The target, a YCII-related domain-containing protein from a Deltaproteobacteria bacterium: MKFMLLIVGGDPDLPQPSEAQMGSMLAQFQQIGADLTAQGKLVHSARLRPNAEAKTVKLAGDGKRVIVDGPFTETKEAVGGYYLGDFVSEAEAIEWARRFPPFFHIEVRQVWEM

The starting design, a 77-residue minibinder: MTDVERLVEEYRRNPKSGKRVMREYARLLGEPPFQNIELYRAKDGKWRVRFDFTGFSFVMSFKTREEAERKVRELRA

The two are predicted to dock like this:
């Protein structure tokens, strides 16, 4: 079963890292990716460009597409990266999500198998 | 081994190097370490500093405007 693990930052209620802890996060992300790879579970991962660089192509009221700066509306939090993993269950995917630094929410979402 | 993998390995060998590792990582990406810095007052009355670090968004909360302004200066320094 494939699950997307979305790394979501920008919630002011999350713990706030020091600059030193930001360096620790890089090591933790690398280690999680390496551990998933060693177990044959990593399908793909990537870090995204800053939320401020995002564009949203929206449908305007006149039926035309318009380009709006920023990610899709209604959320102030931003996805900074993701892991696509191959897991035996949702429970396993959630256990992997628990390994991430406490400075992010991790959204676990199953991918349709085609 | 990539440059990113070398930096991560350096951090593992010397955890006190975290600040330097973070700044070097931003330099390898060709970007300032901190971007999109915004100071604002939230509806709950707290002062907040929003910024991005290498694609990740962060928000820090402060009781006073002076503390928040000091943080902005540190991030821009």
């Amino acid at each position: 079963m494939k699950f997307m693990l979305l790394i979501v930052g920008g919630d002011p209620d999350l713990p706030q890292p020091s600059e030193a802890q930001m360096g620790s996060m890089l090591a933790q992300f690398q280690q999680i990716g390496a551990d998933l790879t060693a177990q044959g579970k990593l399908v793909h991962s990537a870090r995204l460009r800053p939320n401020a660089e995002a564009k949203t192509v929206k449908l305007a009221g006149d039926g035309k597409r318009v380009i709006v700066d920023g990610p899709f509306t209604e959320t102030k939090e931003a996805v900074g990266g993701y892991y696509l993993g191959d897991f035996v269950s949702e429970a396993e995917a959630i256990e992997w999500a628990r390994r991430f630094p406490p400075f992010f929410h991790i959204e676990v979402r199953q991918v349709w198998e085609m | 081994m990539t440059d990113v993998e070398r930096l991560v390995e350096e951090y593992r060998r010397n955890p006190k190097s975290g600040k330097r590792v973070m700044r070097e990582y931003a330099r390898l990406l060709g970007e300032p370490p901190f971007q999109n810095i915004e100071l604002y007052r939230a509806k709950d009355g707290k002062w907040r500093v929003r910024f991005d670090f290498t694609g990740f968004s962060f928000v820090m909360s402060f009781k006073t405007r002076e503390e928040a302004e000091r943080k902005v200066r540190e991030l821009r320094a």

The site on the target combined a helical face running from Glu19 to Gln31, a loop carrying Gly10, Pro12, Gln16 and Pro17, and a largely hydrophobic patch around Ile7, Met25, Phe29 and Phe104, bordered by Arg47. The binder laid its first two helices against the helical face, while its third strand followed the loop and reached the patch. All structures and effects described here came from computation, and none was measured in an experiment.

## Step 1: p.Phe53Tyr

In the binder's second strand, p.Phe53Tyr was predicted to strengthen binding and was kept. Either ring rested on target Met22, so the added hydroxyl preserved that packing. Nearby, binder Ser57 gained a hydrogen bond to target Asn51, although binder Leu29 and Asp52 lost contacts. The benefit may have come from these surrounding adjustments.

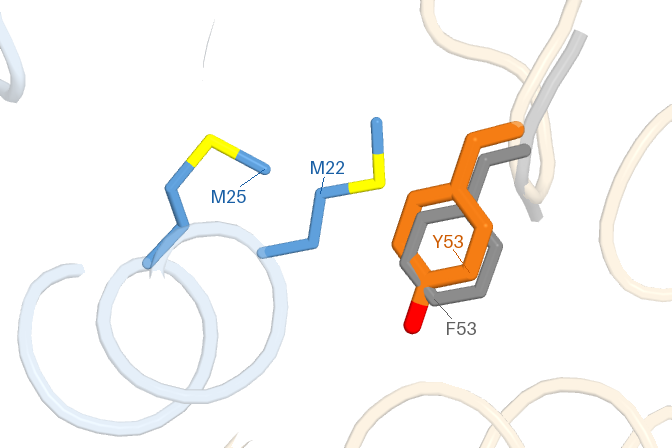
The p.Phe53Tyr mutation, with the old side chain in gray, the new one in orange, and target Met22 and Met25 in blue. Here and below, any dashes link polar atoms that lie close in one sampled model; a bond that most other predictions lack is treated as absent in the text.

## Step 2: p.Arg12Phe

The calculation disfavored p.Arg12Phe, in the first helix, and it was dropped. Arginine had hydrogen-bonded to target Gln31, which a phenyl ring cannot do. That loss is a plausible cause, but the variant could not be placed reliably on the target.

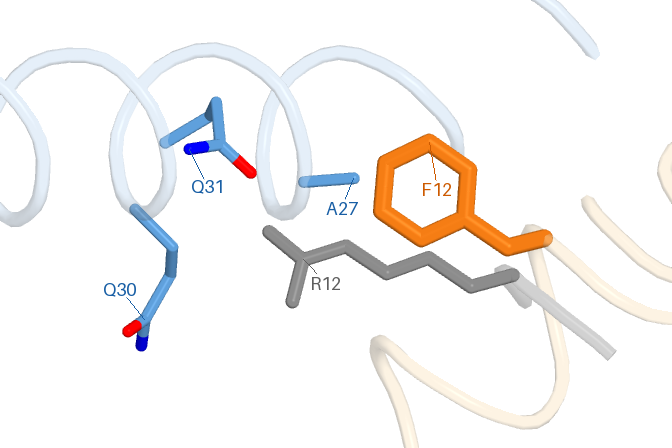
Binder p.Arg12Phe beside target Ala27, Gln30 and Gln31.

## Step 3: p.Phe51Ile

The second-strand mutation p.Phe51Ile was expected to reduce affinity, so phenylalanine stayed. Its ring had lain against target Met22. No dependable model of the new complex emerged, but a shorter, branched side chain may have been unable to replace that broad surface.

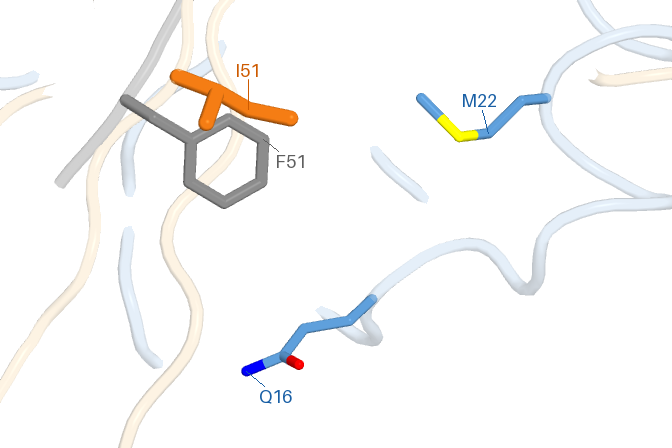
Binder p.Phe51Ile with target Gln16 and Met22.

## Step 4: p.Val4Leu and p.Met22Ala

Together, p.Val4Leu in the first helix and p.Met22Ala in the second were expected to enhance affinity, and both were carried forward. Valine had only grazed target Leu26, whereas the longer leucine reached target Gln30. Alanine gave up methionine's contact with target Glu19 but still touched target Met22. Added reach, reduced crowding or both could have helped.

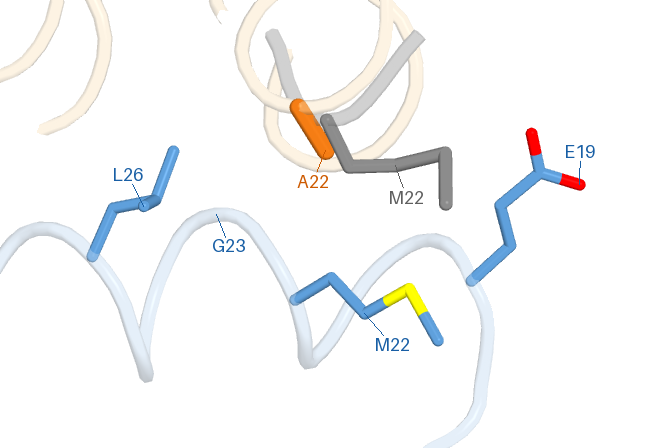
Binder p.Met22Ala among target Glu19, Met22, Gly23 and Leu26.

## Step 5: p.Val59Thr

Predicted binding was essentially unchanged by p.Val59Thr in the third strand, and valine was retained. The similarly shaped threonine kept the packing on target Pro12 and the backbone hydrogen bond to target Gln16, and now hydrogen-bonded to the backbone of target Gly10. That bond may merely have repaid the cost of taking a hydroxyl out of water.

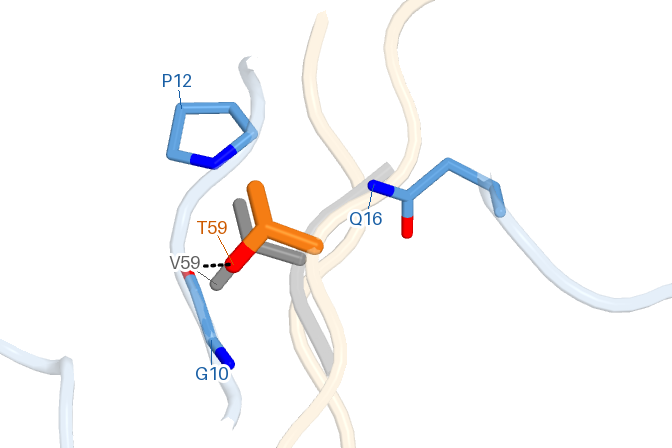
Binder p.Val59Thr alongside target Gly10, Pro12 and Gln16.

## Step 6: Positions 4, 12, 48 and 60

Combining p.Leu4Val, p.Arg12Phe, p.Arg48Lys and p.Met60Ile was predicted to weaken binding greatly, and the set was discarded. Valine barely reached target Gln30, and phenylalanine traded hydrogen bonds with target Gln30 and Gln31 for packing on Ala27. Lysine lost arginine's contact with target Pro12, and isoleucine lost methionine's with target Gln16. Binder Tyr11 and Tyr25 gained hydrogen bonds, apparently too little to offset these scattered losses.

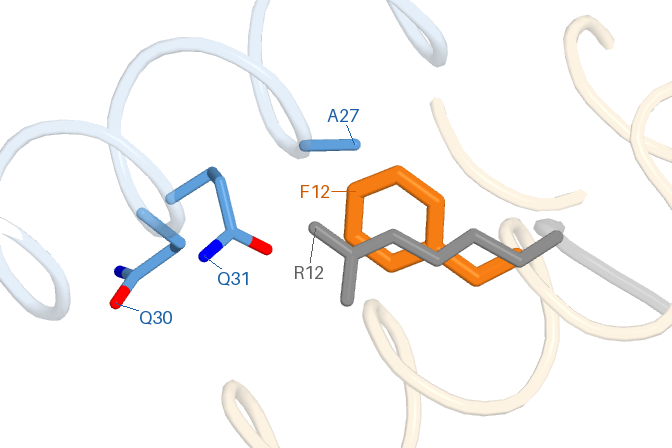
Binder p.Arg12Phe, shown with target Ala27, Gln30 and Gln31.

## Step 7: p.Lys19Phe

In the second helix, p.Lys19Phe was expected to reduce affinity and was not kept. Both side chains lay against target Glu19, but the ring offered this acid no positive charge. Binder Arg23 also lost its salt bridge to that glutamate, and binder Phe34 and Phe51 lost packing, suggesting a disturbance that spread.

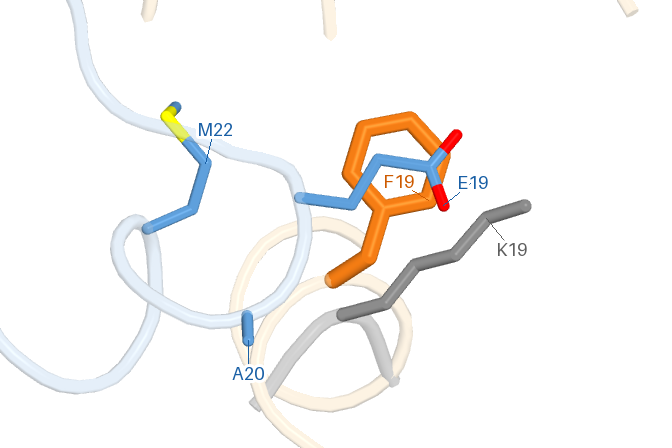
Binder p.Lys19Phe near target Glu19, Ala20 and Met22.

## Step 8: p.Phe56Leu

The calculation was indifferent to p.Phe56Leu in the third strand, so the best design so far stood. Phenylalanine had touched target Ile7, Phe29, Arg47, Gly80 and Phe104. Leucine lost the first two but picked up target Met25, suggesting that the patch could accommodate another hydrophobic shape.

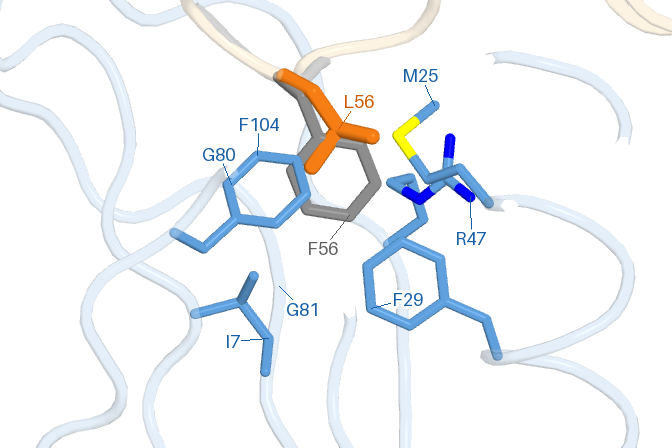
Binder p.Phe56Leu amid target Ile7, Met25, Phe29, Arg47 and Phe104.

## Step 9: Positions 48, 52, 55 and 56

The set p.Arg48Val, p.Asp52Ile, p.Gly55Met and p.Phe56Ile was strongly disfavored by the calculation and abandoned. Arginine had rested on target Pro12, aspartate on target Pro50, and phenylalanine in the hydrophobic patch, while glycine skimmed the surface. The variant had no trustworthy bound arrangement, so the contacts could not show which mutation mattered.

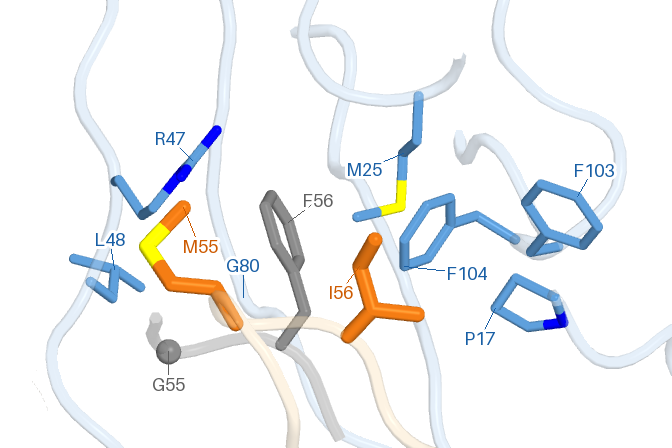
Binder p.Phe56Ile and p.Gly55Met, laid onto the earlier design's pose, with target Met25, Arg47, Leu48 and Phe104.

## Step 10: p.Phe58Ser

On its own, p.Phe58Ser in the third strand was predicted to weaken binding sharply, and it was rejected. The ring had spanned target Pro17, Met25 and Phe104. Although the variant's placement was uncertain, small, polar serine would probably leave those nonpolar surfaces uncovered.

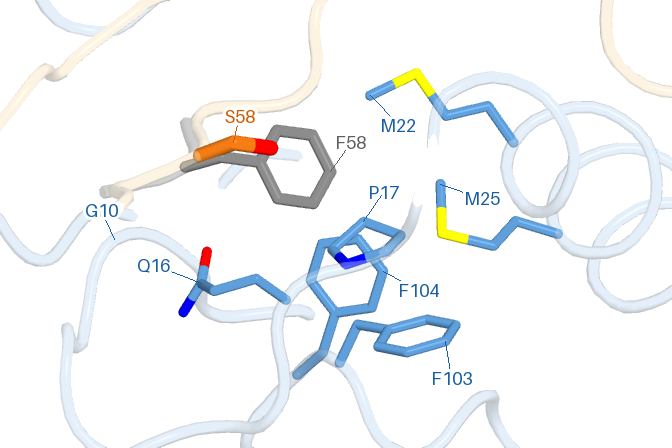
Binder p.Phe58Ser with target Pro17, Met25, Phe103 and Phe104.

## Step 11: Positions 28, 51, 54 and 74

The calculation favored p.Leu28Ser, p.Phe51Trp, p.Thr54Val and p.Glu74Met together, and all four entered the best design so far. Tryptophan touched target Gln16, whereas phenylalanine had touched target Met22. Valine, lacking threonine's hydroxyl, hydrogen-bonded to target Arg47 through its backbone, and binder Tyr25 gained a bond to the same arginine. Binder positions 28 and 74 made no lasting target contact before or after, which makes 51 and 54 likelier contributors, though neither was isolated.

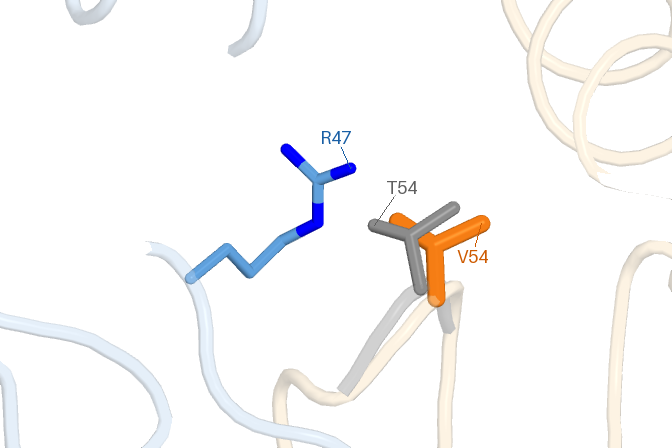
Binder p.Thr54Val next to target Arg47.

## Step 12: p.Gly18Phe and p.Tyr53Ile

Pairing p.Gly18Phe with p.Tyr53Ile was expected to reduce affinity substantially, and neither was kept. Glycine, in the second helix, had sat close to target Glu19, Ala20 and Gly23, while tyrosine covered target Met22 and Met25. With no reliable structure for the variant, crowding at the first site and lost packing at the second remained conjectures.

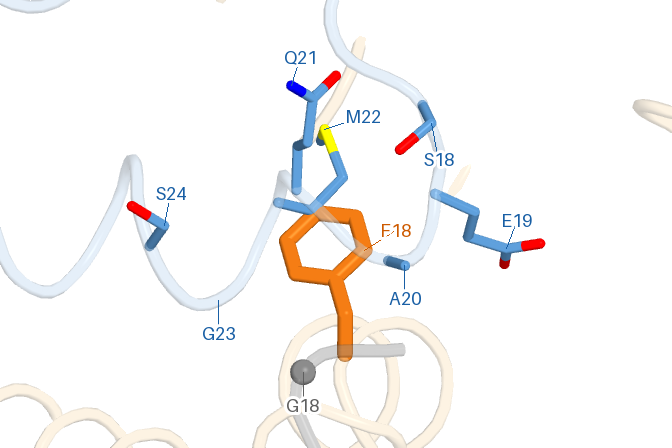
Binder p.Gly18Phe, superimposed on the earlier design's pose, with target Glu19, Ala20 and Gly23.

## Step 13: p.Met60Asn

The third-strand mutation p.Met60Asn was predicted to strengthen binding and was adopted. Both residues leaned on target Gln16, whose amide may prefer a polar neighbor, although no new hydrogen bond appeared. Elsewhere, binder Glu5 met target Gln30 and binder Trp51 met target Met22, while binder Val54 lost its backbone bond to target Arg47.

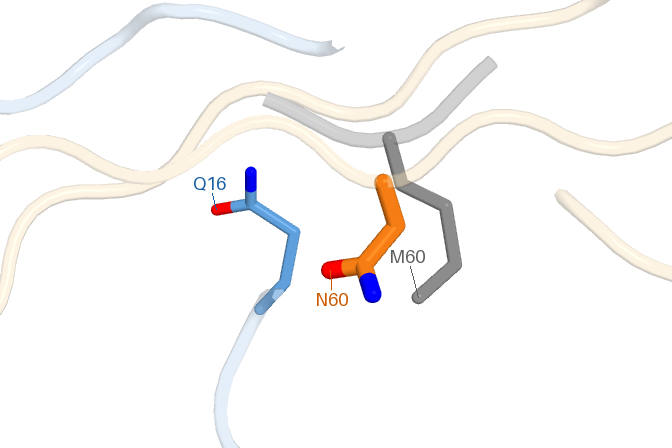
Binder p.Met60Asn beside target Gln16.

## Step 14: p.Ala22Met and p.Phe56Met

The calculation heavily disfavored p.Ala22Met with p.Phe56Met, and both were dropped. Binder position 22 gained bulk but no partner beyond target Met22. At binder position 56, methionine kept target Phe29 and Phe104 and added Met25, but lost Ile7, Arg47 and Gly80. The tolerated leucine had retained those last two, hinting that they mattered, though either mutation could have been responsible.

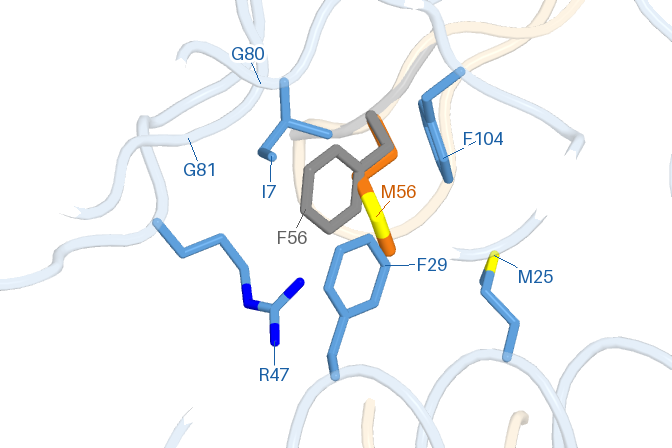
Binder p.Phe56Met among target Ile7, Met25, Phe29, Arg47, Gly80 and Phe104.

## Step 15: p.Gly55Val

In the loop before the third strand, p.Gly55Val was expected to reduce affinity, so glycine remained. Valine turned glancing contacts into packing against target Arg47, Leu48 and Gly80, but binder Tyr25 and Val54 lost their packing on that arginine. The added bulk may have displaced its neighbors or strained the turn.

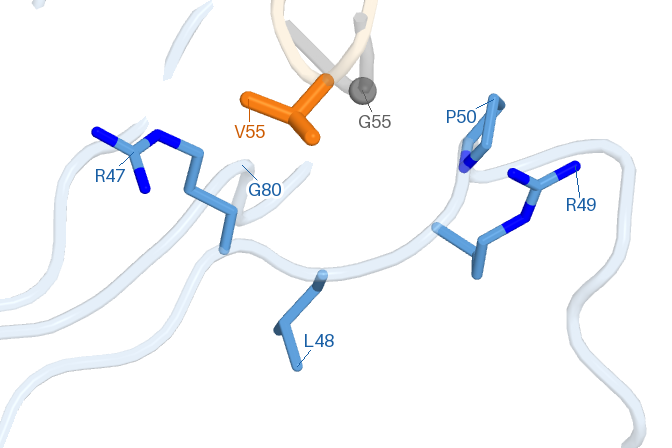
Binder p.Gly55Val with target Arg47, Leu48, Arg49, Pro50 and Gly80.

## Step 16: p.Phe58Leu

Binding was predicted to weaken with p.Phe58Leu, which was set aside. Leucine still touched target Pro17 and Phe104 but no longer reached Met25. Taken with the serine result, this suggested that the position needed size as well as hydrophobicity.

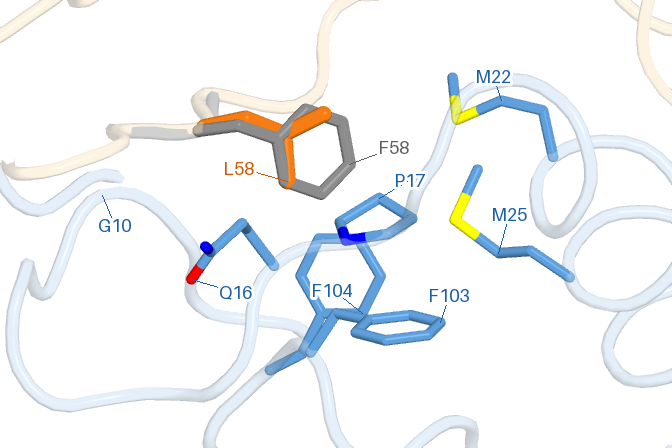
Binder p.Phe58Leu near target Pro17, Met25 and Phe104.

## Step 17: p.Tyr25Lys and p.Tyr53Leu

A large reduction in affinity was expected from p.Tyr25Lys with p.Tyr53Leu, and both tyrosines stayed. Binder Tyr25 had lain on target Leu26 and hydrogen-bonded to target Arg47, while binder Tyr53 covered target Met22 and Met25. The new complex could not be modelled with confidence. Lysine might repel the arginine, and leucine might cover less of the methionines.

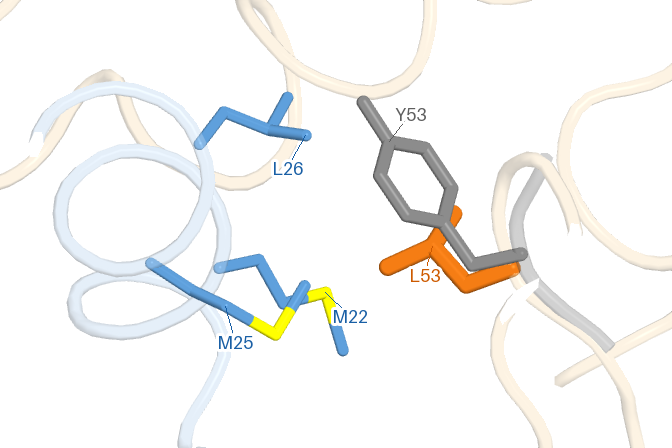
Binder p.Tyr53Leu alongside target Met22, Met25 and Leu26.

## Step 18: p.Phe58Leu and p.Asn60Asp

Joining p.Phe58Leu to p.Asn60Asp was predicted to weaken binding severely, and the pair was discarded. Leucine again missed target Met25, aspartate stayed against target Gln16, and binder Trp51 lost target Met22. Because leucine alone had cost less, aspartate probably added a penalty, perhaps by bringing an unpaired charge into the interface.

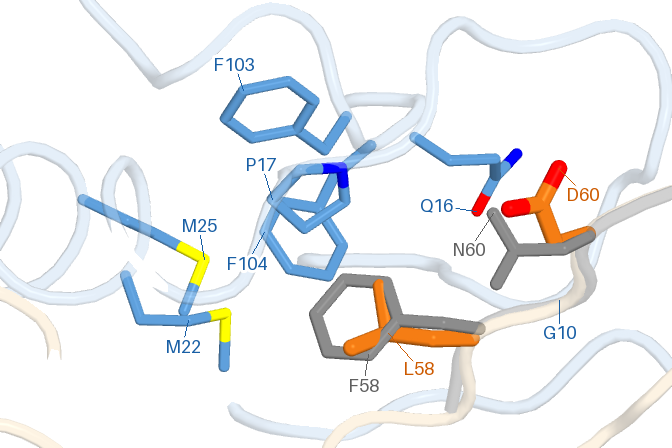
Binder p.Phe58Leu and p.Asn60Asp with target Gln16, Pro17, Met22, Met25 and Phe104.

## Step 19: p.Gly18Ala and p.Lys71Asn

The pair p.Gly18Ala and p.Lys71Asn was disfavored by the calculation and not retained. Alanine settled on target Ala20, but binder Leu4 and Glu5 lost target Gln30, and binder Tyr11 lost target Gly23. Binder position 71 had no stable target contact in either form, so one plausible reading is that the new methyl group nudged the helices apart.

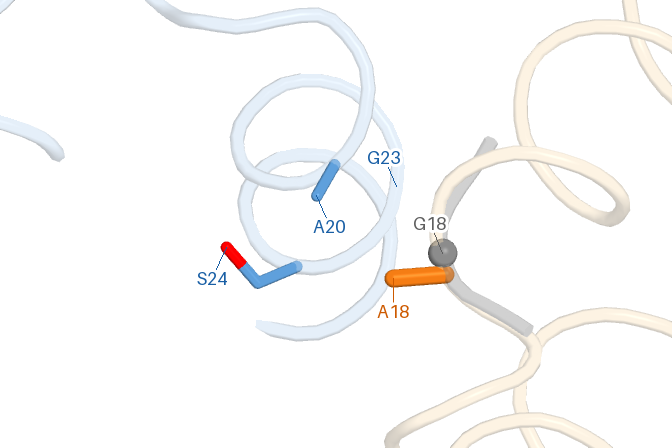
Binder p.Gly18Ala near target Ala20, Gly23 and Ser24.

## The resulting design

The best design overall came from step 13 and was predicted to bind far more strongly than the start. It carried p.Val4Leu, p.Met22Ala, p.Leu28Ser, p.Phe51Trp, p.Phe53Tyr, p.Thr54Val, p.Met60Asn and p.Glu74Met, and its interface was modelled with confidence.

Its sequence: MTDLERLVEEYRRNPKSGKRVAREYARSLGEPPFQNIELYRAKDGKWRVRWDYVGFSFVNSFKTREEAERKVRMLRA

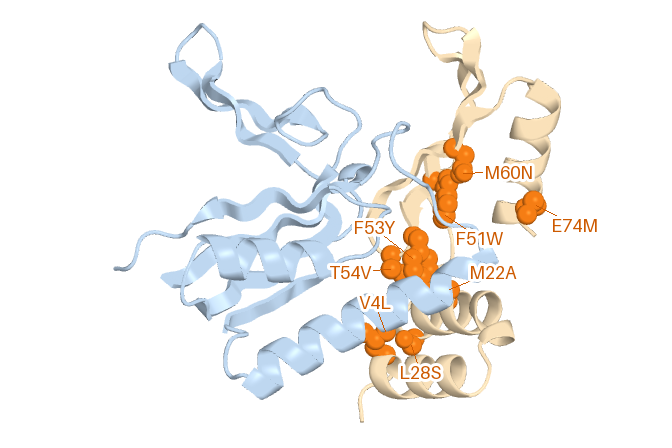
The final complex, with the target in pale blue, the binder in pale orange, and side chains that differ from the start as orange spheres.

Against this target, the predictions favored an aromatic center: binder Phe58 across target Pro17, Met25 and Phe104, binder Trp51 and Tyr53 on target Met22, and phenylalanine or leucine at binder position 56 in the hydrophobic patch. Around it they favored polar partners, with binder Arg12 at target Gln30 and Gln31, binder Lys19 and Arg23 at target Glu19, binder Tyr25 at target Arg47, and the binder's neutral Asn60 at target Gln16. Binder Leu4 and Ala22 were favored as a pair.

On the binder, the predictions argued against shrinking the side chains at 51 and 58, replacing the positive charges at 12 and 19 with phenylalanine, and adding bulk at Gly55. Less directly, since these mutations came in combinations, they also argued against removing the ring at 53, putting an acid at 60 and enlarging Gly18.